Redesigning a nanobody against SdhE

The starting design is a 115-residue nanobody that sits against a mostly helical face of the FAD assembly factor SdhE. All structures and outcomes here come from computation, and none has been measured.

Target sequence: MIVETSEARLKRMRMRSWRRGTKEMDLILGPWADEMLASLDEATLTLYDALLEENDQDLYLWVSGALPCPEVYAELLTTIAHFARSRHLNVRA

Starting nanobody: QLQLVESGGGLVQAGGSMRLSCAASRNVEDFTMGWHRQAPGKQRELVAKILLKIAGYADSVKGRFTISRDNTKNTVYLQMNSLKVEDTAVYYCAAKDYSLKETYWGQGTQVTVSS

Computed backbone of the complex, before any changes:
């Protein structure tokens, strides 16, 4: 088991946010990570880390509102989607 | 045009608590709301921010400060517990509109923590 420092975890999570399988998901998650990750509390960081392991197709359907997301992610994904729309990305709600 | 007015500052002993309020002149539900502070001789620094229900904090205040908002009153709060002398600063309310790339600032409220 590898033990990550806080700094290494944030760097990994930022990298994973920007290196998705689609440009759309890069632009949804990457700027969110740049804006929020360093300030989030441990519970929210842990939840976002779990979200990063979800596949891009599910993430996009959840963020766009085309399918309901798992309840655990609802508040986080609502906020991520809102942030994307405030940056004028074409993300359906 | 958006106006922000801070209140609640003052003098408090170390270990004490204080709550700051920031009243906005109109609805700010879609803004990232935040508190920043500036101590004498130092640069302004982020203390806390909130977008919808997701809050973030500077490392120096995590576990001691809580940001919250009441959209029905267009008001944002900063609950400060376990205050330290190094928390002494002018605290500024900020509202950031990412679509316009604009940041609105209040005039600030002084918080002084005495040992």
């Amino acid at each position: 088991m590898i033990v990550e420092t806080s700094e290494a975890r944030l760097k990994r999570m930022r990298m994973r946010s920007w290196r998705r399988g689609t440009k759309e998901m890069d632009l949804i998650l990457g700027p969110w990570a740049d804006e929020m990750l360093a300030s989030l509390d441990e519970a929210t960081l842990t939840l976002y880390d779990a979200l990063l392991e979800e596949n891009d197709q599910d993430l996009y359907l959840w963020v766009s509102g085309a399918l309901p997301c798992p309840e655990v992610y609802a508040e986080l994904l609502t906020t991520i989607a809102h942030f994307a729309r405030s940056r004028h990305l074409n993300v359906r709600a | 045009q958006l106006q922000l007015v801070e209140s609640g500052g003052g003098l408090v002993q170390a270990g004490g608590s204080m709550r700051l309020s920031c009243a906005a002149s109109r609805n700010v539900e879609d803004f990232t709301m935040g508190w920043h502070r500036q101590a004498p001789g130092k640069q302004r620094e982020l203390v806390a921010k909130i977008l919808l229900k997701i809050a973030g904090y500077a490392d120096s205040v995590k576990g001691r400060f809580t940001i919250s908002r009441d959209n029905t009153k267009n008001t944002v709060y900063l609950q400060m517990n376990s205050l330290k002398v190094e928390d002494t600063a002018v605290y500024y309310c900020a509202a950031k509109d990412y679509s316009l790339k604009e940041t609105y600032w209040g005039q600030g409220t002084q918080v002084t923590v005495s040992s």

Residues are numbered sequentially along each chain, without an antibody numbering scheme. In the binder's CDR2 loop, Leu51, Leu52, Lys53 and Ile54 lie along the target helix bearing Glu75, Thr78, Thr79, His82 and Phe83. Binder Lys49 forms a salt bridge with target Glu35, while binder Tyr57 and framework Lys62 hydrogen-bond to the target backbone at Ser39 and Leu40. CDR1 offers Asp30 to target His82. From CDR3, Tyr98 meets target Glu35 and Phe83, and Ser99 meets target Ser86 and His88. This design is the current lead at the outset.

Carrying Lys49→Ser/Leu51→Gln, the binder is predicted to bind far worse than the starting design. Besides its salt bridge, Lys49 hydrogen-bonds to the backbone of target Glu35 and rests on Met36, while Leu51 covers target Thr79 and Phe83. The variant cannot be placed reliably. Serine lacks lysine's reach and charge, and glutamine makes a hydrophobic contact polar, so either change could be responsible.

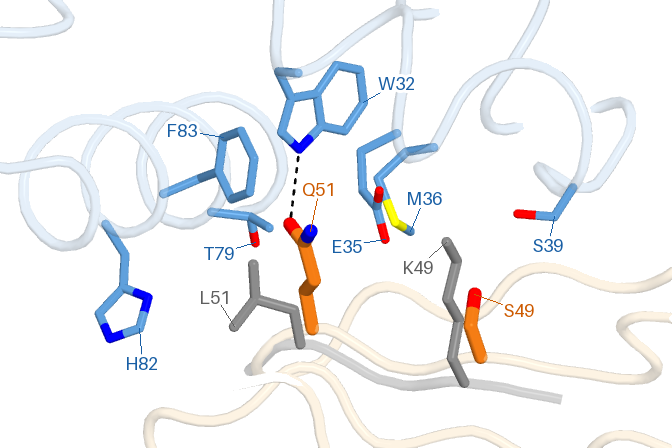
Lys49→Ser/Leu51→Gln near target Glu35, Met36, Thr79 and Phe83, with old side chains gray, new ones orange and target residues blue. Each close-up shows one of several predicted models, with close polar atoms joined by dashes; the text counts only contacts that most of the models share.

With Leu51→Phe/Tyr98→His, predicted affinity rises. Phe51 keeps target Thr79 and Phe83 and adds His82, plausibly because a broad ring suits these aromatic neighbors. His98 gives up tyrosine's hydrogen bond to target Glu35 but lies against Glu35, Phe83, Ser86 and Arg87. Elsewhere, binder Lys96 gains a salt bridge to Glu35, while Leu52 and Lys53 ease away from target Thr78 and Glu75. The credit cannot be divided, and both changes pass into the current lead.

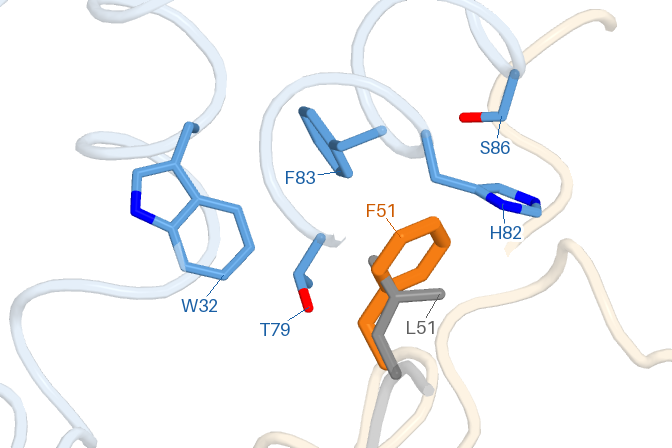
Leu51→Phe beside target Thr79, His82 and Phe83.

Relative to the current lead, Asp30→Ser/Ile54→Asp is expected to bind far worse. In the lead, Asp30 hydrogen-bonds to target His82, and Ile54 nestles among target Trp32, Leu76 and Thr79. No dependable pose emerges. Burying a carboxylate in that largely hydrophobic patch is a likely cost, and the shorter serine may miss His82.

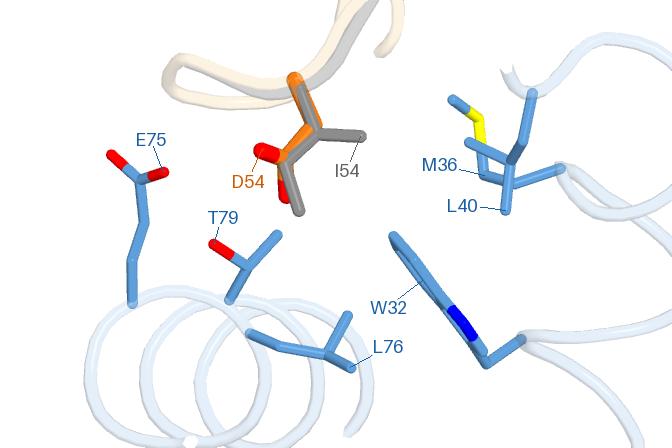
Ile54→Asp, overlaid on the earlier pose, with target Trp32, Leu76 and Thr79.

Leu52→Phe/Gly56→Leu leaves the binder severely impaired in modelled binding. Leu52 ordinarily leans on target Thr79 and His82, and Gly56 skims target Met36, Ser39 and Leu40. The variant's position is uncertain, but both changes add bulk, and there may be little room for it.

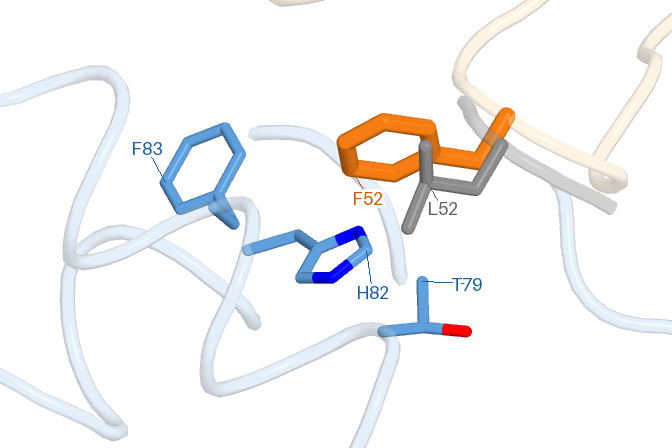
Leu52→Phe next to target Thr79, His82 and Phe83.

With Ala55→Met/Lys96→Gln, computed affinity falls sharply. Ala55 only brushes target Met36 and Leu40, whereas Lys96 pairs with target Glu35. Neutral glutamine cannot make that salt bridge, which offers one explanation, though without a trustworthy pose the methionine's part is unknown.

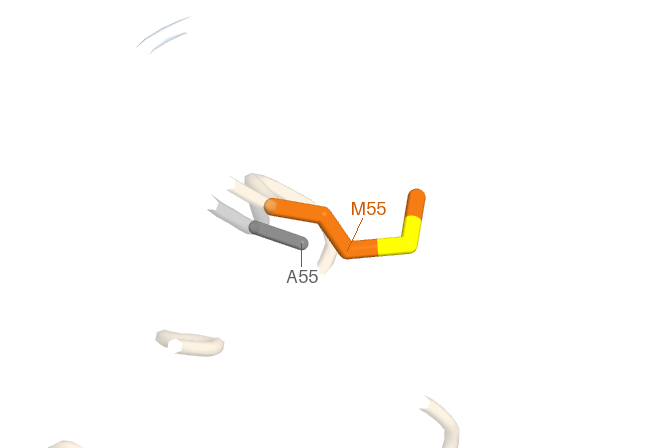
Ala55→Met, with no target residue near enough to be drawn.

Compared with the current lead, Ile54→Val/His98→Gln is predicted to bind much more weakly. Valine, one carbon smaller, keeps target Trp32 and Thr79 but no longer reaches Leu76. Gln98 keeps target Phe83 and Arg87 but lets go of Glu35 and Ser86. Binder Ser99 picks up target Arg87 and Asn90 while losing its backbone hydrogen bond to Ser86. Even these modest substitutions appear to loosen the fit in both loops.

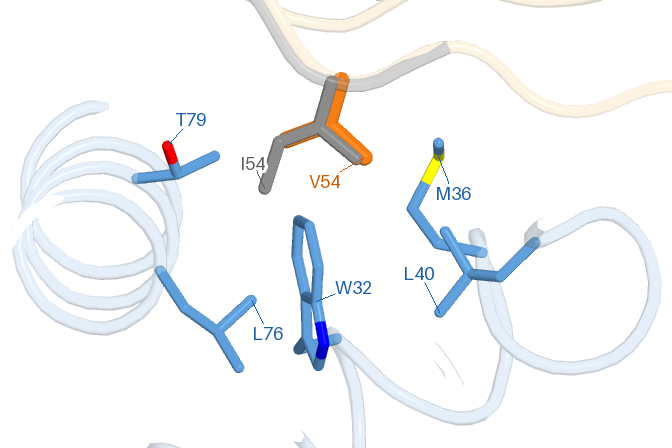
Ile54→Val among target Trp32, Leu76 and Thr79.

Carrying Lys96→Ser/Ser99→Thr, the binder loses much of its predicted binding strength. Thr99 preserves serine's contacts with target Ser86 and His88 and adds a hydrogen bond to the Ser86 backbone. Ser96, however, makes no lasting contact, and binder His98 slips off target Glu35 and Arg87. The added hydrogen bond apparently cannot offset the missing salt bridge and packing.

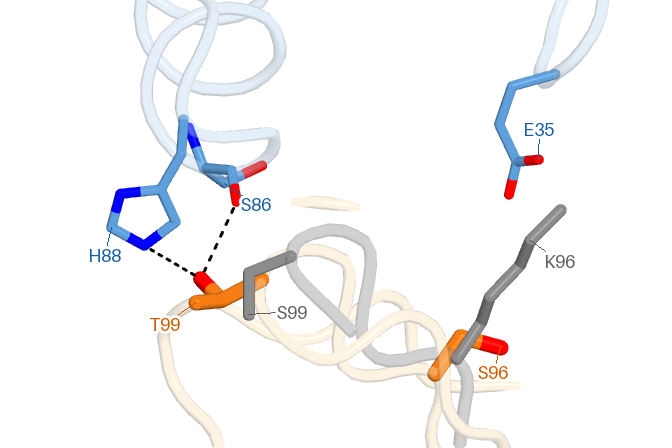
Lys96→Ser/Ser99→Thr with target Glu35, Ser86 and His88.

With Asp30→His/His98→Ile, modelled affinity drops steeply. His30 merely grazes target His82 and Ser86, where aspartate had a hydrogen bond to His82. Ile98 holds only target Phe83 and Arg87, and binder Ser99 again loses its backbone bond to Ser86. A branched aliphatic side chain may be a poor substitute for a flat, polar ring here.

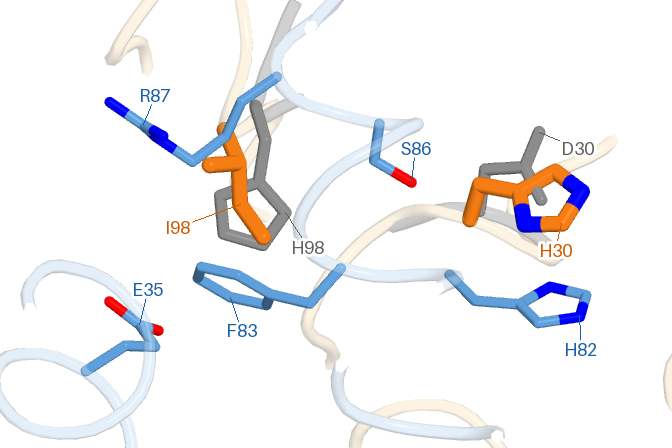
Asp30→His/His98→Ile near target Glu35, His82, Phe83, Ser86 and Arg87.

Against the current lead, Ile54→Asn/Gly56→Leu is expected to bind far less well, and it has no reliable pose. Asparagine would put a polar amide where isoleucine meets target Trp32, Leu76 and Thr79. Leucine could also crowd the spot where glycine passes target Met36, Ser39 and Leu40.

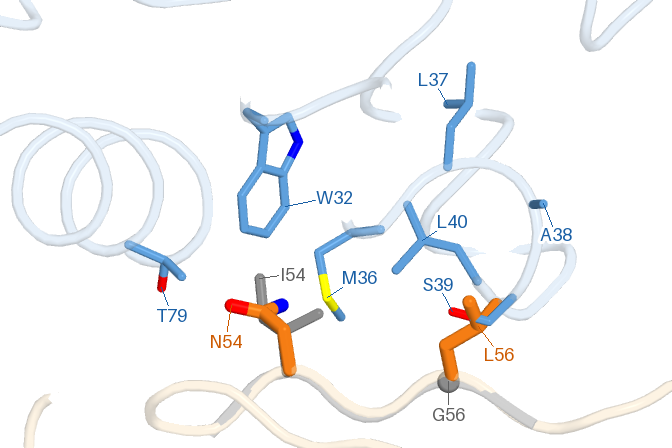
Ile54→Asn/Gly56→Leu, overlaid on the earlier pose, with target Trp32, Met36, Ser39, Leu40 and Thr79.

Phe51→Leu/His98→Gly greatly weakens predicted binding. Leu51 retains target Thr79 and Phe83 but loses His82, and Gly98, having no side chain, only skirts target Ser86 and Arg87. Binder Asp30, Leu52 and Lys53 gain packing against target His82, Thr78 and Glu75 respectively, which seems too little to replace the rings.

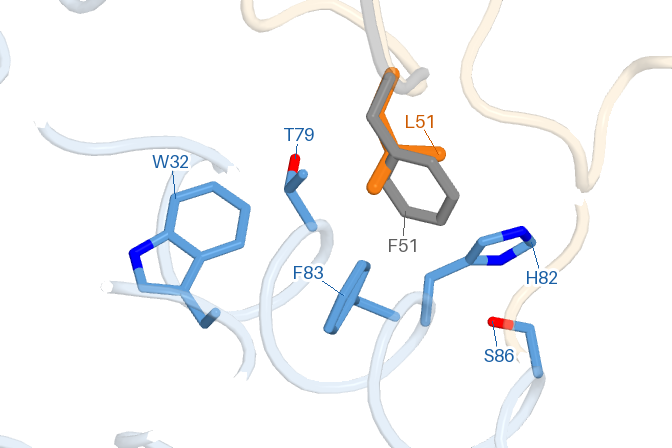
Phe51→Leu facing target Thr79, His82 and Phe83.

With Glu29→Ile/Lys101→Glu, computed affinity goes up. Neither old residue has a persistent contact, and the new ones approach only lightly, Ile29 at target His82 and Glu101 at target Arg87. Such faint contacts do not explain the gain. Replacing a positive charge with a negative one near an arginine may help, as might a hydrophobic group beside the histidine ring. Both changes join the current lead, alongside Phe51 and His98.

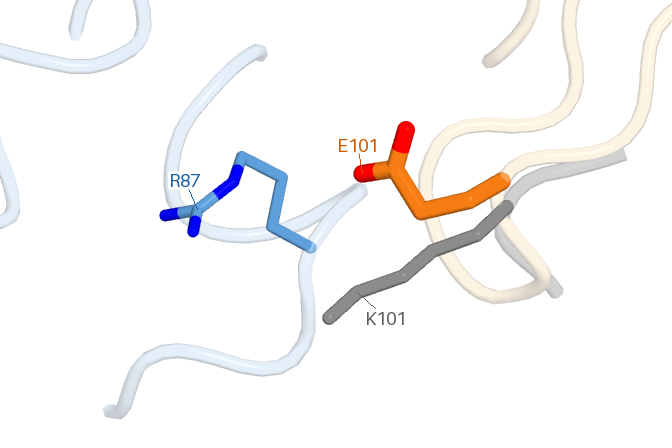
Lys101→Glu near target Arg87.

Relative to this updated lead, Ile29→Thr/Gly56→Asp is predicted to bind far worse. Ile29 has only its light touch on target His82 to lose. Aspartate at 56 would bring both bulk and charge close to target Met36, Ser39 and Leu40, making it the likelier cause, but the variant's pose is too uncertain to tell.

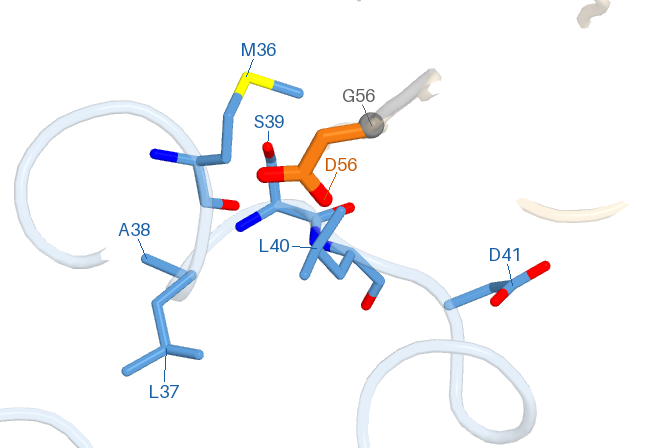
Gly56→Asp, overlaid on the earlier pose, along target Met36 through Asp41.

Carrying Phe51→Leu/His98→Gly, now together with Ile29 and Glu101, the binder is again heavily impaired in modelled binding. Position 51 loses target His82, and position 98 gives up its packing against target Glu35, Phe83 and Ser86. Binder Asp30 settles against His82, but neither that nor the changes at 29 and 101 makes up the difference.

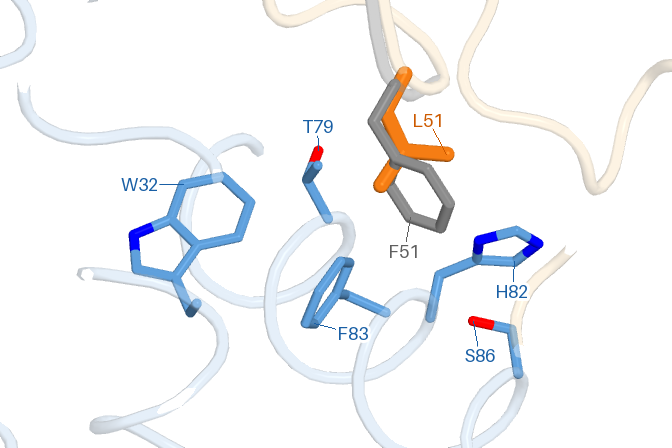
Phe51→Leu with target Trp32, Thr79, His82 and Phe83.

With Thr32→Glu/Gly56→Tyr, predicted affinity falls a long way, and no convincing pose is found. Binder Thr32 sits at the fringe of target Glu35 and Phe83, so a glutamate there could repel Glu35. Tyrosine would meanwhile need room for a large ring where glycine already brushes the target.

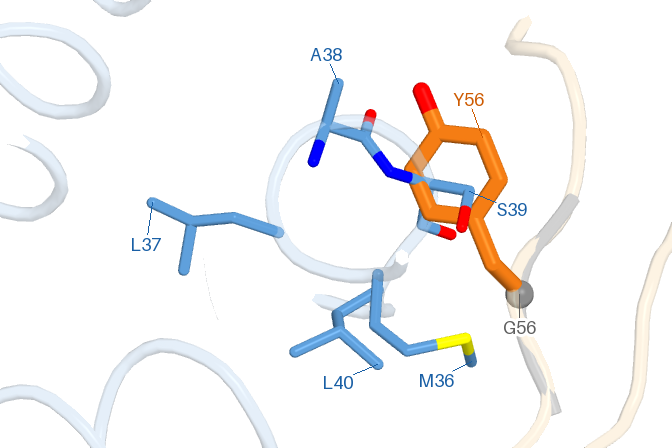
Gly56→Tyr, overlaid on the earlier pose, beside target Met36, Ser39 and Leu40.

Next to the current lead, Phe51→Leu/His98→Ser is expected to bind much more weakly. Leucine again misses target His82, and Ser98 keeps only target Phe83. The losses spread: binder Ile54 leaves target Leu76, and Ser99 loses both its bond to target Ser86 and its contact with His88. This suggests that the rings also help seat their neighbors.

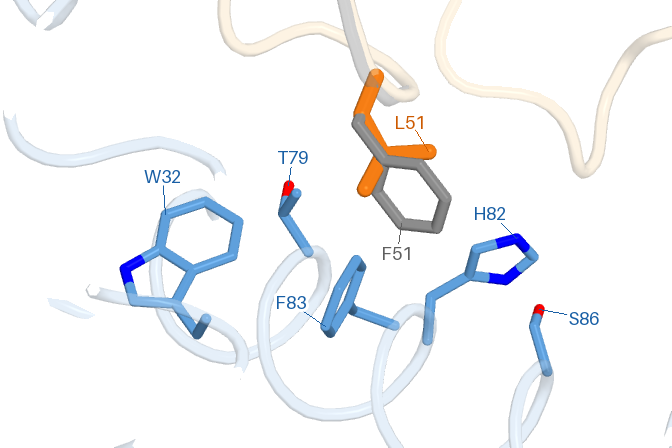
Phe51→Leu alongside target Thr79, His82, Phe83 and Ser86.

Lys53→Phe/Glu101→Tyr strongly impairs computed binding. The old residues lightly touch target Glu75 and Arg87, each opposite in charge to its partner. The variant sits differently, with Phe53 against target Ile28, Tyr60, Val63 and Ser64, and Tyr101 without a stable partner. An exposed hydrophobic ring may favor this other patch, though losing the charge pairings could also contribute.

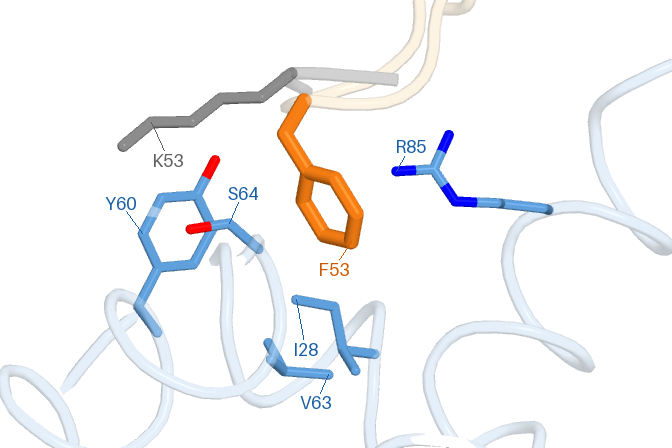
Lys53→Phe with target Ile28, Tyr60, Val63 and Ser64, the earlier binder overlaid on the variant's pose.

With Ala55→Met/Lys96→His, modelled affinity declines sharply. Despite its length, Met55 only grazes target Ser39 and Leu40. His96, shorter than lysine and mostly neutral, loses the salt bridge to target Glu35, and binder Ile54 comes off target Leu76. The result fits a need for positive charge at 96, as do the glutamine and serine variants.

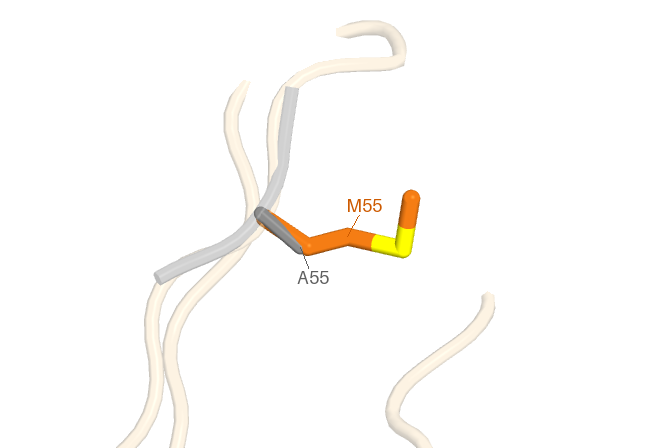
Ala55→Met on the binder, with no target residue within drawing range.

Compared with the current lead, Gly56→Ala/His98→Ser is predicted to bind far worse and cannot be positioned with confidence. Serine removes the ring that lies against target Glu35, Phe83 and Ser86. The earlier Ser98 variant still had a defined pose, which hints that even a methyl group at 56 is hard to accommodate.

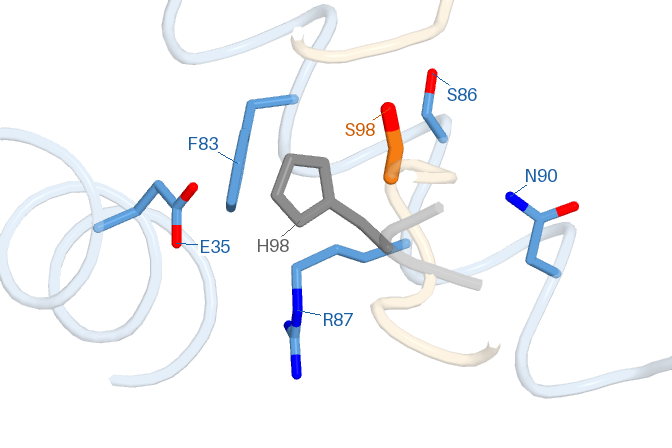
His98→Ser near target Glu35, Phe83, Ser86 and Arg87.

Carrying Phe51→Thr/Tyr57→Gln, the binder is weaker in predicted binding, though by less than in the other setbacks. Thr51 touches target Trp32 and Thr79 but gives up His82 and Phe83, and binder His98 loses target Ser86. Gln57 keeps the backbone hydrogen bond to target Ser39, which needs no particular side chain, so the contacts point more toward position 51.

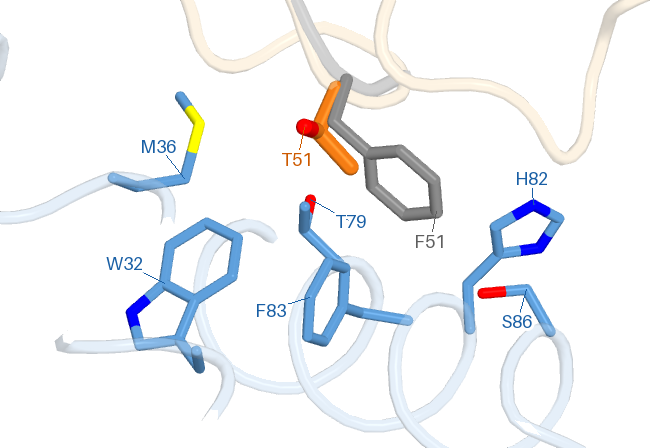
Phe51→Thr amid target Trp32, Thr79, His82 and Phe83.

The best design overall carries Glu29→Ile/Leu51→Phe/Tyr98→His/Lys101→Glu. It is predicted to bind far better than the starting nanobody, and its interface is modelled with confidence.

Final nanobody: QLQLVESGGGLVQAGGSMRLSCAASRNVIDFTMGWHRQAPGKQRELVAKIFLKIAGYADSVKGRFTISRDNTKNTVYLQMNSLKVEDTAVYYCAAKDHSLEETYWGQGTQVTVSS

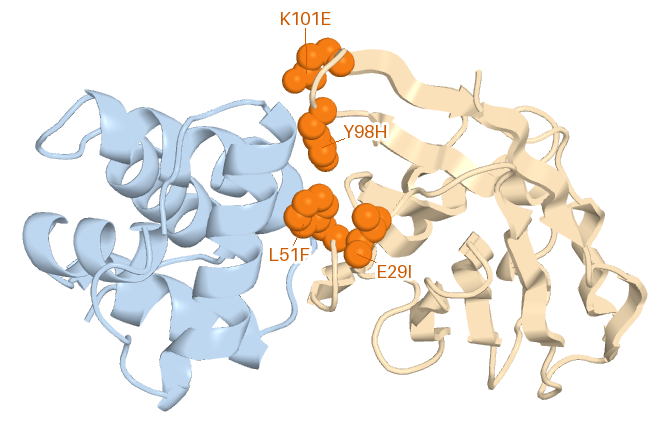
The final complex, with SdhE pale blue, the binder pale orange and side chains that differ from the start as orange spheres.

For this face of SdhE, the predictions favor hydrophobic and aromatic packing along the helix from Leu76 to Ser86, with positive charge directed at target Glu35. Because the changes came in pairs, each position's preference is an inference. The binder does best with phenylalanine at 51 against target Thr79, His82 and Phe83, leucine beside it at 52, isoleucine at 54 reaching target Trp32 and Leu76, and histidine at 98 spanning target Glu35, Phe83 and Ser86. Lys49 and Lys96 supply the salt bridges, while Asp30, Tyr57, Lys62 and Ser99 provide the surrounding hydrogen bonds. At the rim, Ile29 and Glu101 are favored together.

The predictions also favor keeping glycine at binder position 56, since every variant with a side chain there lacks a reliable pose. They argue against smaller or polar residues at 54, removing the rings at 51 and 98, or neutralizing either lysine facing target Glu35, and they suggest caution with an acid at binder position 32 or an exposed aromatic ring at 53.